# Tuning a nanobody against a Knr4/Smi1-like protein

The starting design was a nanobody laid across a face of helices, strands and loops on a Knr4/Smi1-like domain-containing protein from Gammaproteobacteria. All structures and binding effects here are predictions from modelled interfaces, not measurements. Residues are numbered sequentially along each chain, not by an antibody scheme.

Target sequence: MSNIENLKHILNPPLDPLETDTDWDPVENQLGIKLPQDYKDFITSYGTGSVDSFLWIFNPFSKNQNINLFKCLETYREVFEYLDKNTSEIAIFSLFPAARGLLPFAATDNGDVLFWLVDGDPENWSIVINDARQDEYEKFDVSLVAFLTDILSNKLKSDVLPVGFPTENPSFRSIC

Starting nanobody: EVQLVESGGGLVQAGGSLRLSCVASGITFRSPFLAWYRQPPGNERDWVATIAFGRTYYADSVKGRFTVSRDNAKNTLYLQMNSLEPEDTATYYCWDLFRDIWGQGTLVTVSS

This is the structural model for those sequences.
Amino acid sequence: MSNIENLKHILNPPLDPLETDTDWDPVENQLGIKLPQDYKDFITSYGTGSVDSFLWIFNPFSKNQNINLFKCLETYREVFEYLDKNTSEIAIFSLFPAARGLLPFAATDNGDVLFWLVDGDPENWSIVINDARQDEYEKFDVSLVAFLTDILSNKLKSDVLPVGFPTENPSFRSIC
Amino acid sequence: EVQLVESGGGLVQAGGSLRLSCVASGITFRSPFLAWYRQPPGNERDWVATIAFGRTYYADSVKGRFTVSRDNAKNTLYLQMNSLEPEDTATYYCWDLFRDIWGQGTLVTVSS
Repeated sequence: MSNIENLKHILNPPLDPLETDTDWDPVENQLGIKLPQDYKDFITSYGTGSVDSFLWIFNPFSKNQNINLFKCLETYREVFEYLDKNTSEIAIFSLFPAARGLLPFAATDNGDVLFWLVDGDPENWSIVINDARQDEYEKFDVSLVAFLTDILSNKLKSDVLPVGFPTENPSFRSIC
Repeated sequence: EVQLVESGGGLVQAGGSLRLSCVASGITFRSPFLAWYRQPPGNERDWVATIAFGRTYYADSVKGRFTVSRDNAKNTLYLQMNSLEPEDTATYYCWDLFRDIWGQGTLVTVSS
């Protein structure tokens, strides 16, 4: 059973996913890298929307610039530049495309940002979440779909994500 | 459409405190990147504080005196300002960095 099929048993995909596409070549050409297959499978199956009305996986095909993968990366870079100019407290990681850079792929309603650590084969990228209370980060050596499956089934816990996430009956809401 | 509305400004004596609010409306999804800026009379807008990367960030001039926070249930961003100085006199704006939208501003006047 593929990783995406395990997730579908826990998080029902919408019947008519918003803003999906199967042609990933233009996306990967624009990024200059390959993306994890399970991320592509997630976007294809779920499209644009939120997990538990809280977690948003960025979608390169979305016309909503607030959750578009490319616009988010551009905006994130601008935030880093702003903070670098104005404080010495900037994050301890470099952003993609720097070597071993962070590539933002999701955000929460609390303002948390989730990143891939772009290092080596996309199928082996780690997930990073910054800990706002400490100058450290949480790192998970799992793929996106495995991360979601394990978080939503309470097999994996994050100290950064709030105790109320996930809900007892996780849901995906299509909304752009 | 999405709107940001600041409130809580006013006249306060030096050494006093104020709490500013910025209420977002018109969306079901909130920005992961929110900031406070201020514009002193006759000057450019200056950065004050940001929530981003799961953390809070502050300009050196306000560290230890100002605290930014948010209440997602109310779609509200807050700025708690303590130990106010005359130099803090400005119009304070909230900014949704992700959507690139600004509030109308709220005036804070700190008398000496």

In CDR1, the binder's F29 lay against target W56, N66 and I67. In CDR2, its F53 covered Y76, V79 and F80 on a target helix, while its R55 formed a salt bridge with target D135. CDR3 reached target N66, C72 and V79, and the framework added contacts around the edges.

## CDR1 and CDR2 across the target face

The first mutant, S31->R + F33->A + F53->P + Y57->F, ranked lower than the start. It could not be placed reliably on the target. The binder's F33 and F53 had both rested on target Y76, so removing those rings may have left the helix poorly covered, though no single mutation can be blamed.

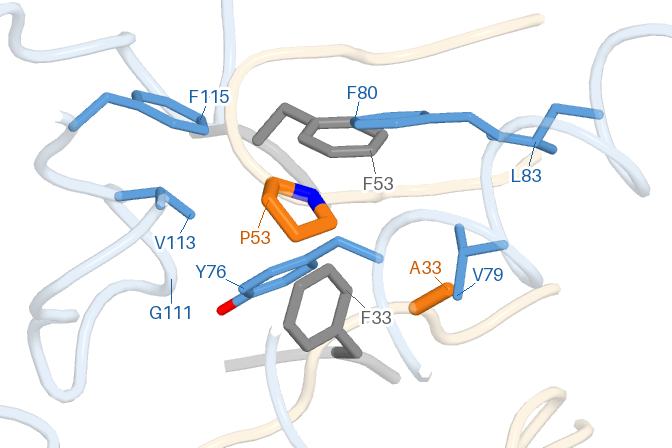
F53->P and F33->A near target Y76, V79 and F80, with old side chains in gray, new ones in orange and target residues in blue. In every panel, a dashed line is a polar contact in that particular model; some don't hold up in repeat predictions, and the text doesn't count them.

T28->I was predicted to be harmless, ranking about level with the start. The binder's threonine had touched target I175, whereas isoleucine met W56 in a shifted pose. Binder P32 gained contact with target Y76 and V113, but hydrogen bonds to target G111 and N110 disappeared. The gains and losses apparently cancelled, and the mutation was not kept.

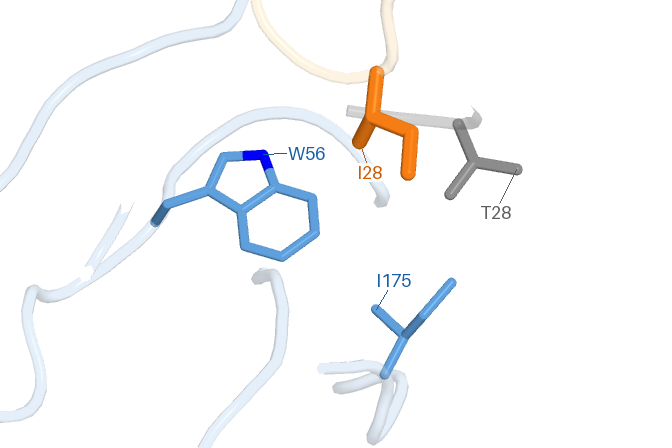
T28->I with target W56 and I175.

F29->L + F53->K + G54->T + R99->N ranked worse, and its pose was uncertain. It put a charge where the binder's F53 had met a hydrophobic patch, and a branched side chain where its G54 had bonded to the backbone of target G111. Either could have been costly, as could disturbing the contacts that binder F29 and R99 made with target N66.

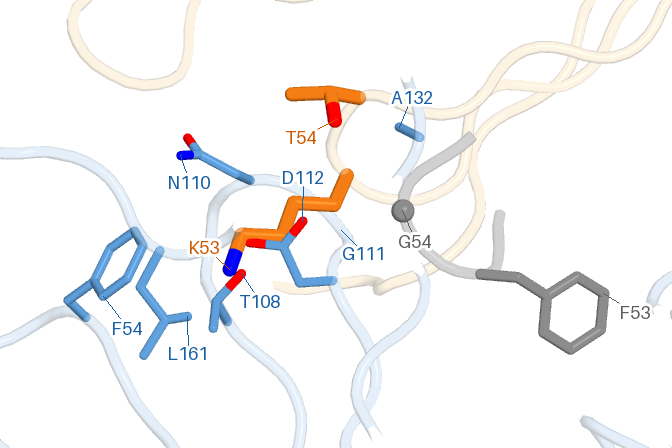
F53->K and G54->T laid onto the earlier design's pose, near target N110, G111 and A132.

R30->H + I51->L + F53->L + T56->N was predicted to be helpful and became the best design so far. The pose shifted, with the binder's L53 settling against target F80, F93 and V113 and making a backbone hydrogen bond to N130. Binder H30 kept the arginine's contact with target D109, added a backbone bond to it and reached N110. Binder L51 and N56 only grazed the target. A better seat for positions 30 and 53 is a plausible explanation, but all four mutations were carried forward together.

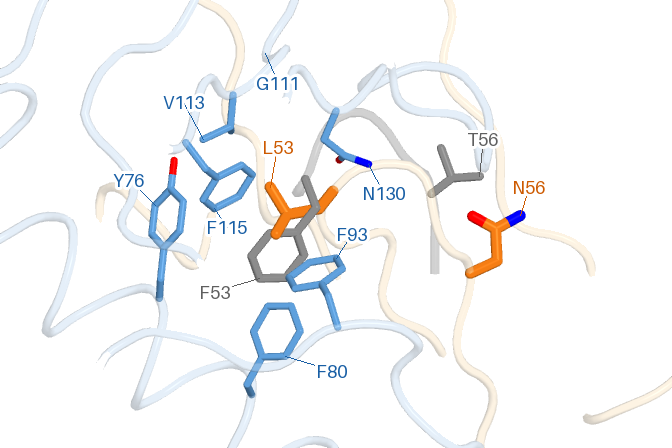
F53->L and T56->N, with target Y76, F80, F93, V113 and N130.

## The target helix and the CDR2 turn

L97->Y ranked below the best design so far. The binder's leucine had touched target V79, and tyrosine retained that contact while adding T75 and a hydrogen bond to E78. These contacts do not explain the decline, and they show that touching more of the target need not improve a design.

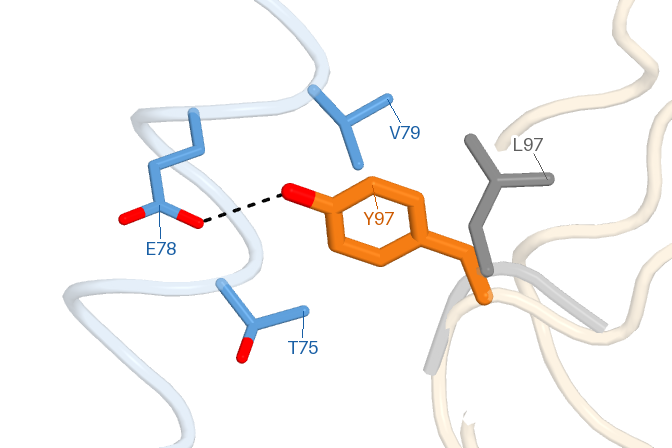
L97->Y beside target T75, E78 and V79.

G54->R was predicted to be harmful. In the best design so far, the binder's G54 shared a backbone hydrogen bond with target D135, but with arginine no dependable pose emerged. Glycine permits close approach and backbone angles that other residues resist, so this turn probably needed its small size or its flexibility.

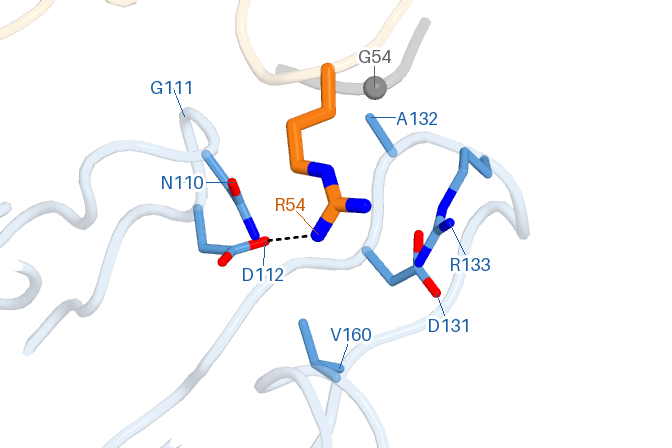
G54->R near target D131, A132 and R133.

With T28->R + R55->W + L97->I + F98->Y, the design ranked lower and lacked a convincing placement. Tryptophan could not reproduce the salt bridge between binder R55 and target D135. The mutant also added a hydroxyl to binder F98, which had nestled among target N66, C72 and Y76. The lost charge pair is one possible cause among several.

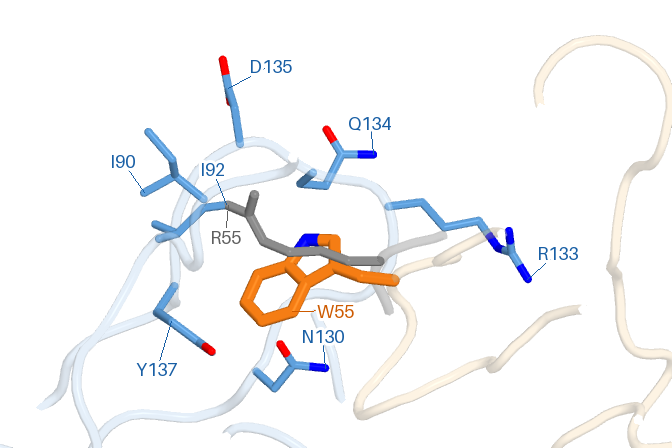
R55->W near target I92, R133 and D135.

P32->I + L53->F also ranked worse, leaving the pose in doubt. The binder's P32 and L53 had both touched target V113, so enlarging them together may have crowded that spot. Phenylalanine at 53 had been accommodated in the starting design, which argues against the ring being unacceptable in itself.

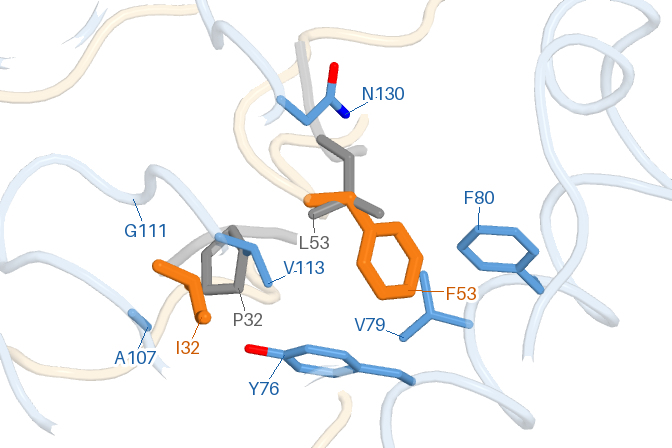
L53->F and P32->I around target Y76, F80 and V113.

The prediction for F33->I + T50->V + L53->A + R99->K was harmful, with no well-defined complex. Binder F33 had spanned target Y76, V79 and F80, and binder L53 had met F80 from alongside. Shrinking both probably left hydrophobic surface uncovered, although the other mutations may have contributed.

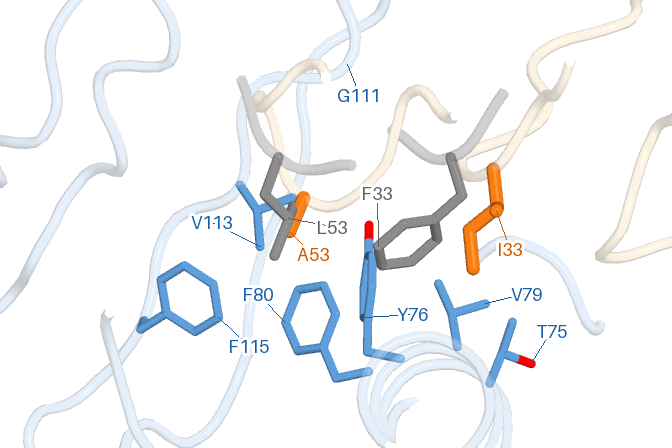
L53->A and F33->I beside target Y76, V79 and F80.

T50->N + L53->E + N56->D + Y57->F ranked far lower and could not be positioned with confidence. Glutamate replaced the binder leucine that had lain against target F80, F93 and V113, where a charge would be expensive to bury. The binder's new aspartate might also have repelled target E89, which N56 had brushed. Neither effect was tested separately.

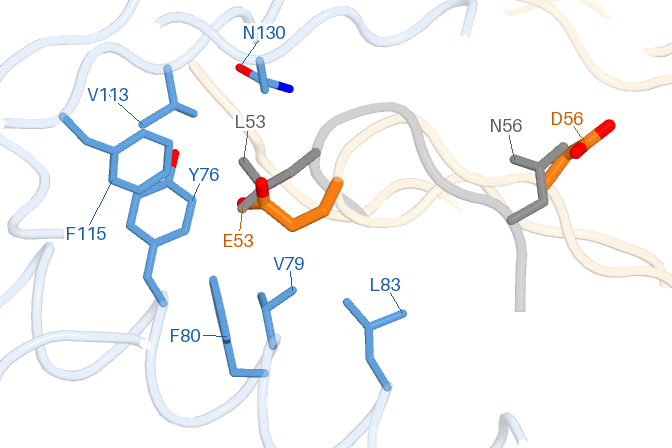
L53->E and N56->D, with target F80, L83 and V113.

## CDR1 and the flank of CDR2

T28->I + F29->T ranked far higher, and both mutations entered the best design so far. The binder's T28 had only skimmed target D109, but I28 lay against hydrophobic W56 and I67. Binder F29 had touched target N66 and D109, whereas T29 hydrogen-bonded to D109. Nearby, binder I27 reached target I175 and H30 bonded to the backbone of N66, while W47 and T50 lost contacts with the target helix.

Isoleucine alone had made little difference in the starting design. Removing the neighbouring ring may have let it seat properly, but the mutations adopted in between could also have mattered.

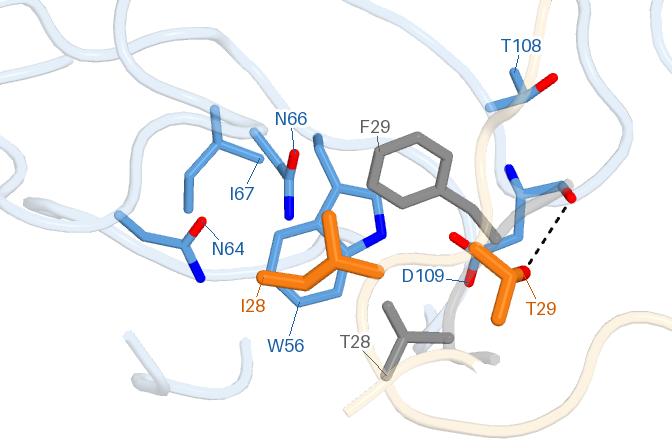
T28->I and F29->T among target W56, N66, I67 and D109.

Y57->L was predicted to be helpful and was carried forward. The binder's tyrosine had lain against target E89 and I90, while leucine met Y82, N86 and T87 at the end of the helix. Binder F33 gained contact with target Y82, I28 with N66, and H30 with F58. The smaller side chain seems to have let the nanobody fit the helix more snugly. The design improved even though binder T29 lost its hydrogen bonds to target D109, suggesting that they were dispensable.

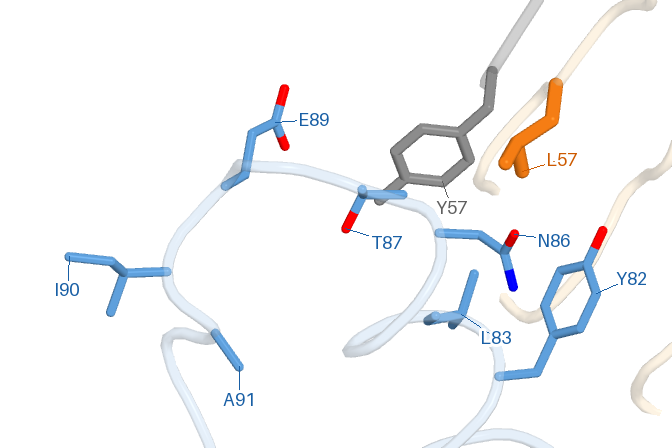
Y57->L near target Y82, N86, T87 and E89.

P32->S ranked far worse than the best design so far. The binder's proline had rested on target Y76, and serine yielded no trustworthy pose. Proline both restrains a loop and offers a nonpolar surface to an aromatic ring, so the small, polar replacement probably gave up shape as well as contact.

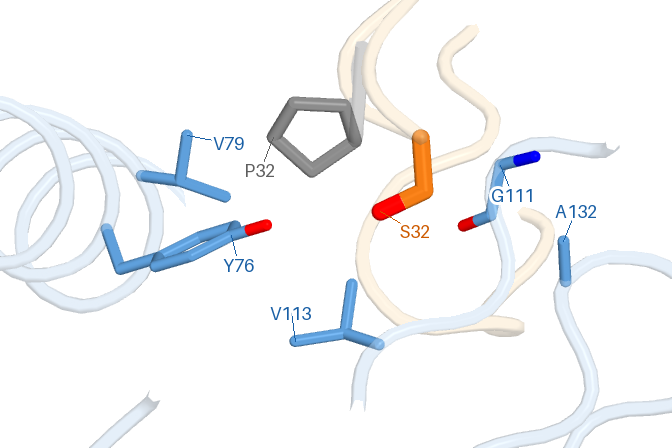
P32->S near target Y76, V79 and V113.

H30->R + P32->S was likewise predicted to be very harmful, again without a settled pose. The binder's H30 had touched target F58 and A107 and bonded to the backbone of N66. Because serine at 32 had caused a large drop by itself, this mutant said little about arginine beyond showing that it offered no rescue.

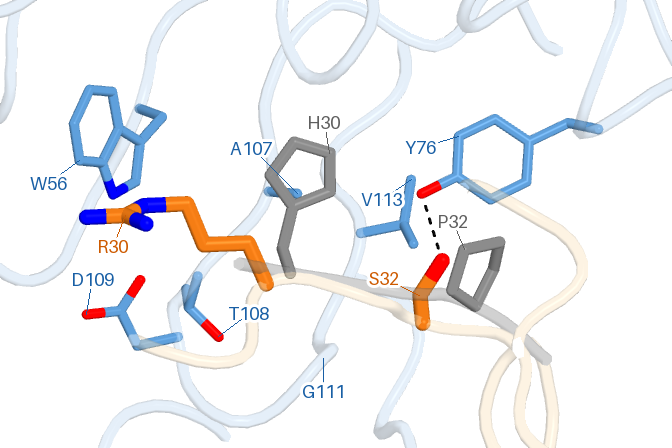
H30->R and P32->S, with target W56, Y76, A107 and D109.

## Around target N66

R99->S ranked lower. The binder's arginine had hydrogen-bonded to target N66, whereas serine made no lasting contact, presumably because it was too short. New bonds from binder framework residues R70 and N75 to the backbone of target N110 and D109 apparently did not compensate.

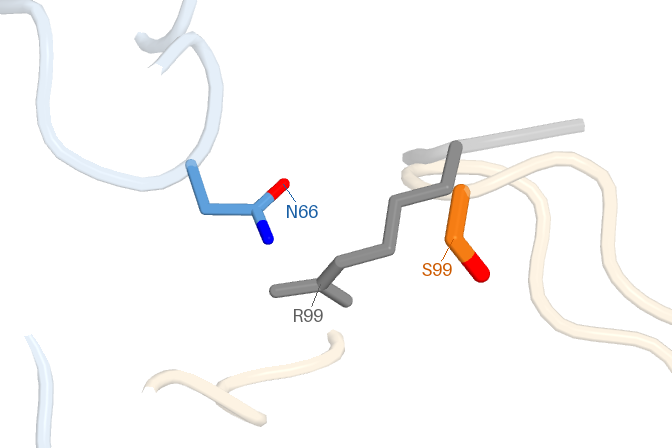
R99->S beside target N66.

F98->W was predicted to be harmful. The binder's phenylalanine had fitted among target N66, C72 and T75. Tryptophan kept N66 and T75 but lost C72, and farther away binder R55 lost its hydrogen bond to target T87. The larger ring may have sat less deeply and nudged the rest of the interface.

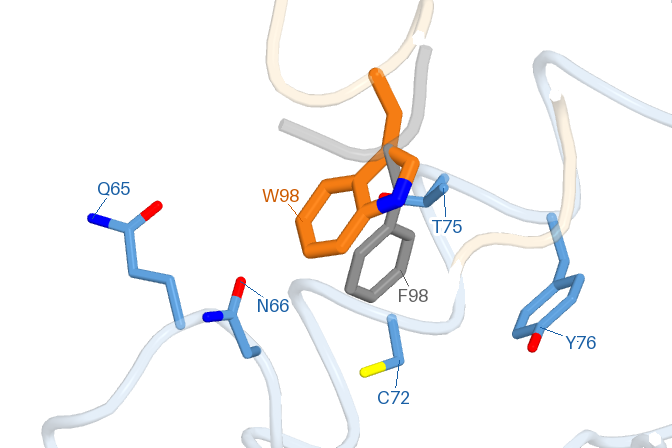
F98->W near target N66, C72 and T75.

I28->Y + L53->M + R55->T + F98->L ranked far lower, with no credible placement. It disturbed binder I28 on target W56 and I67, L53 on the helix, and F98 beside C72, while removing the charge that paired with target D135. Changing so many anchors at once probably undid the fit, but their separate costs remain unknown.

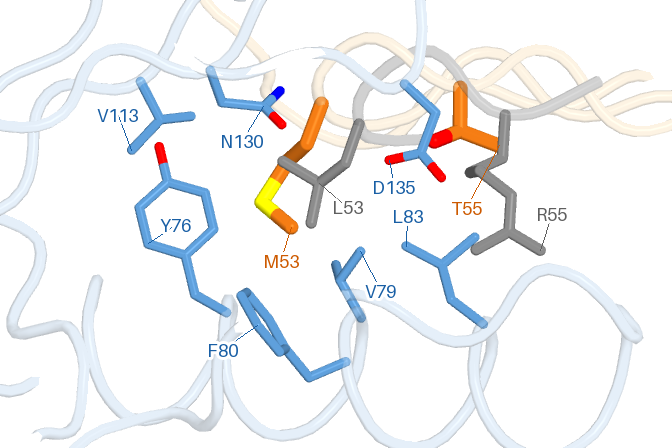
L53->M and R55->T, with target V79, F80, L83 and D135.

## The resulting interface

The best design overall was the one reached by the position 57 leucine mutation. It carried T28->I + F29->T + R30->H + I51->L + F53->L + T56->N + Y57->L, ranked far higher than the start and had a confidently predicted interface.

Final nanobody: EVQLVESGGGLVQAGGSLRLSCVASGIITHSPFLAWYRQPPGNERDWVATLALGRNLYADSVKGRFTVSRDNAKNTLYLQMNSLEPEDTATYYCWDLFRDIWGQGTLVTVSS

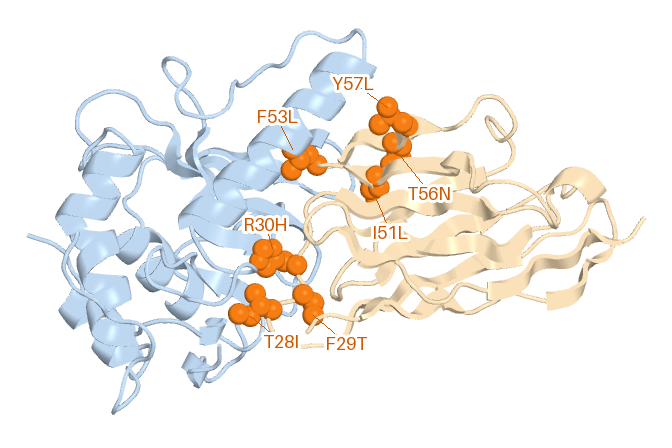
The whole final complex, with the target in pale blue, the binder in pale orange and side chains that differ from the start as orange spheres.

## What this target wants from a binder

The predictions favor hydrophobic coverage of the target helix from Y76 to N86. On the binder, that means proline at 32 against Y76, phenylalanine at 33 against V79 and Y82, leucine at 53 against V79, F80 and L83, and leucine at 57 at the helix's end. Single mutations support the choices at 32 and 57, while the evidence at 33 and 53 comes from combinations.

Around the target's W56, N66 and I67, the predictions favor isoleucine at binder 28 paired with threonine at 29, and histidine at 30 within reach of the N66 backbone. CDR3 is best served by phenylalanine at 98, which reaches target C72, and arginine at 99, which bonds to N66. Target D135 is matched by glycine at binder 54 for a close backbone approach and arginine at 55 for a salt bridge.

The predictions argue against serine at binder 32 or 99 and against extra bulk at 54, 97 or 98. More tentatively, they discourage a charge at 53 or the loss of one at 55. Overall, they favor side chains sized to let all three loops sit against the target together.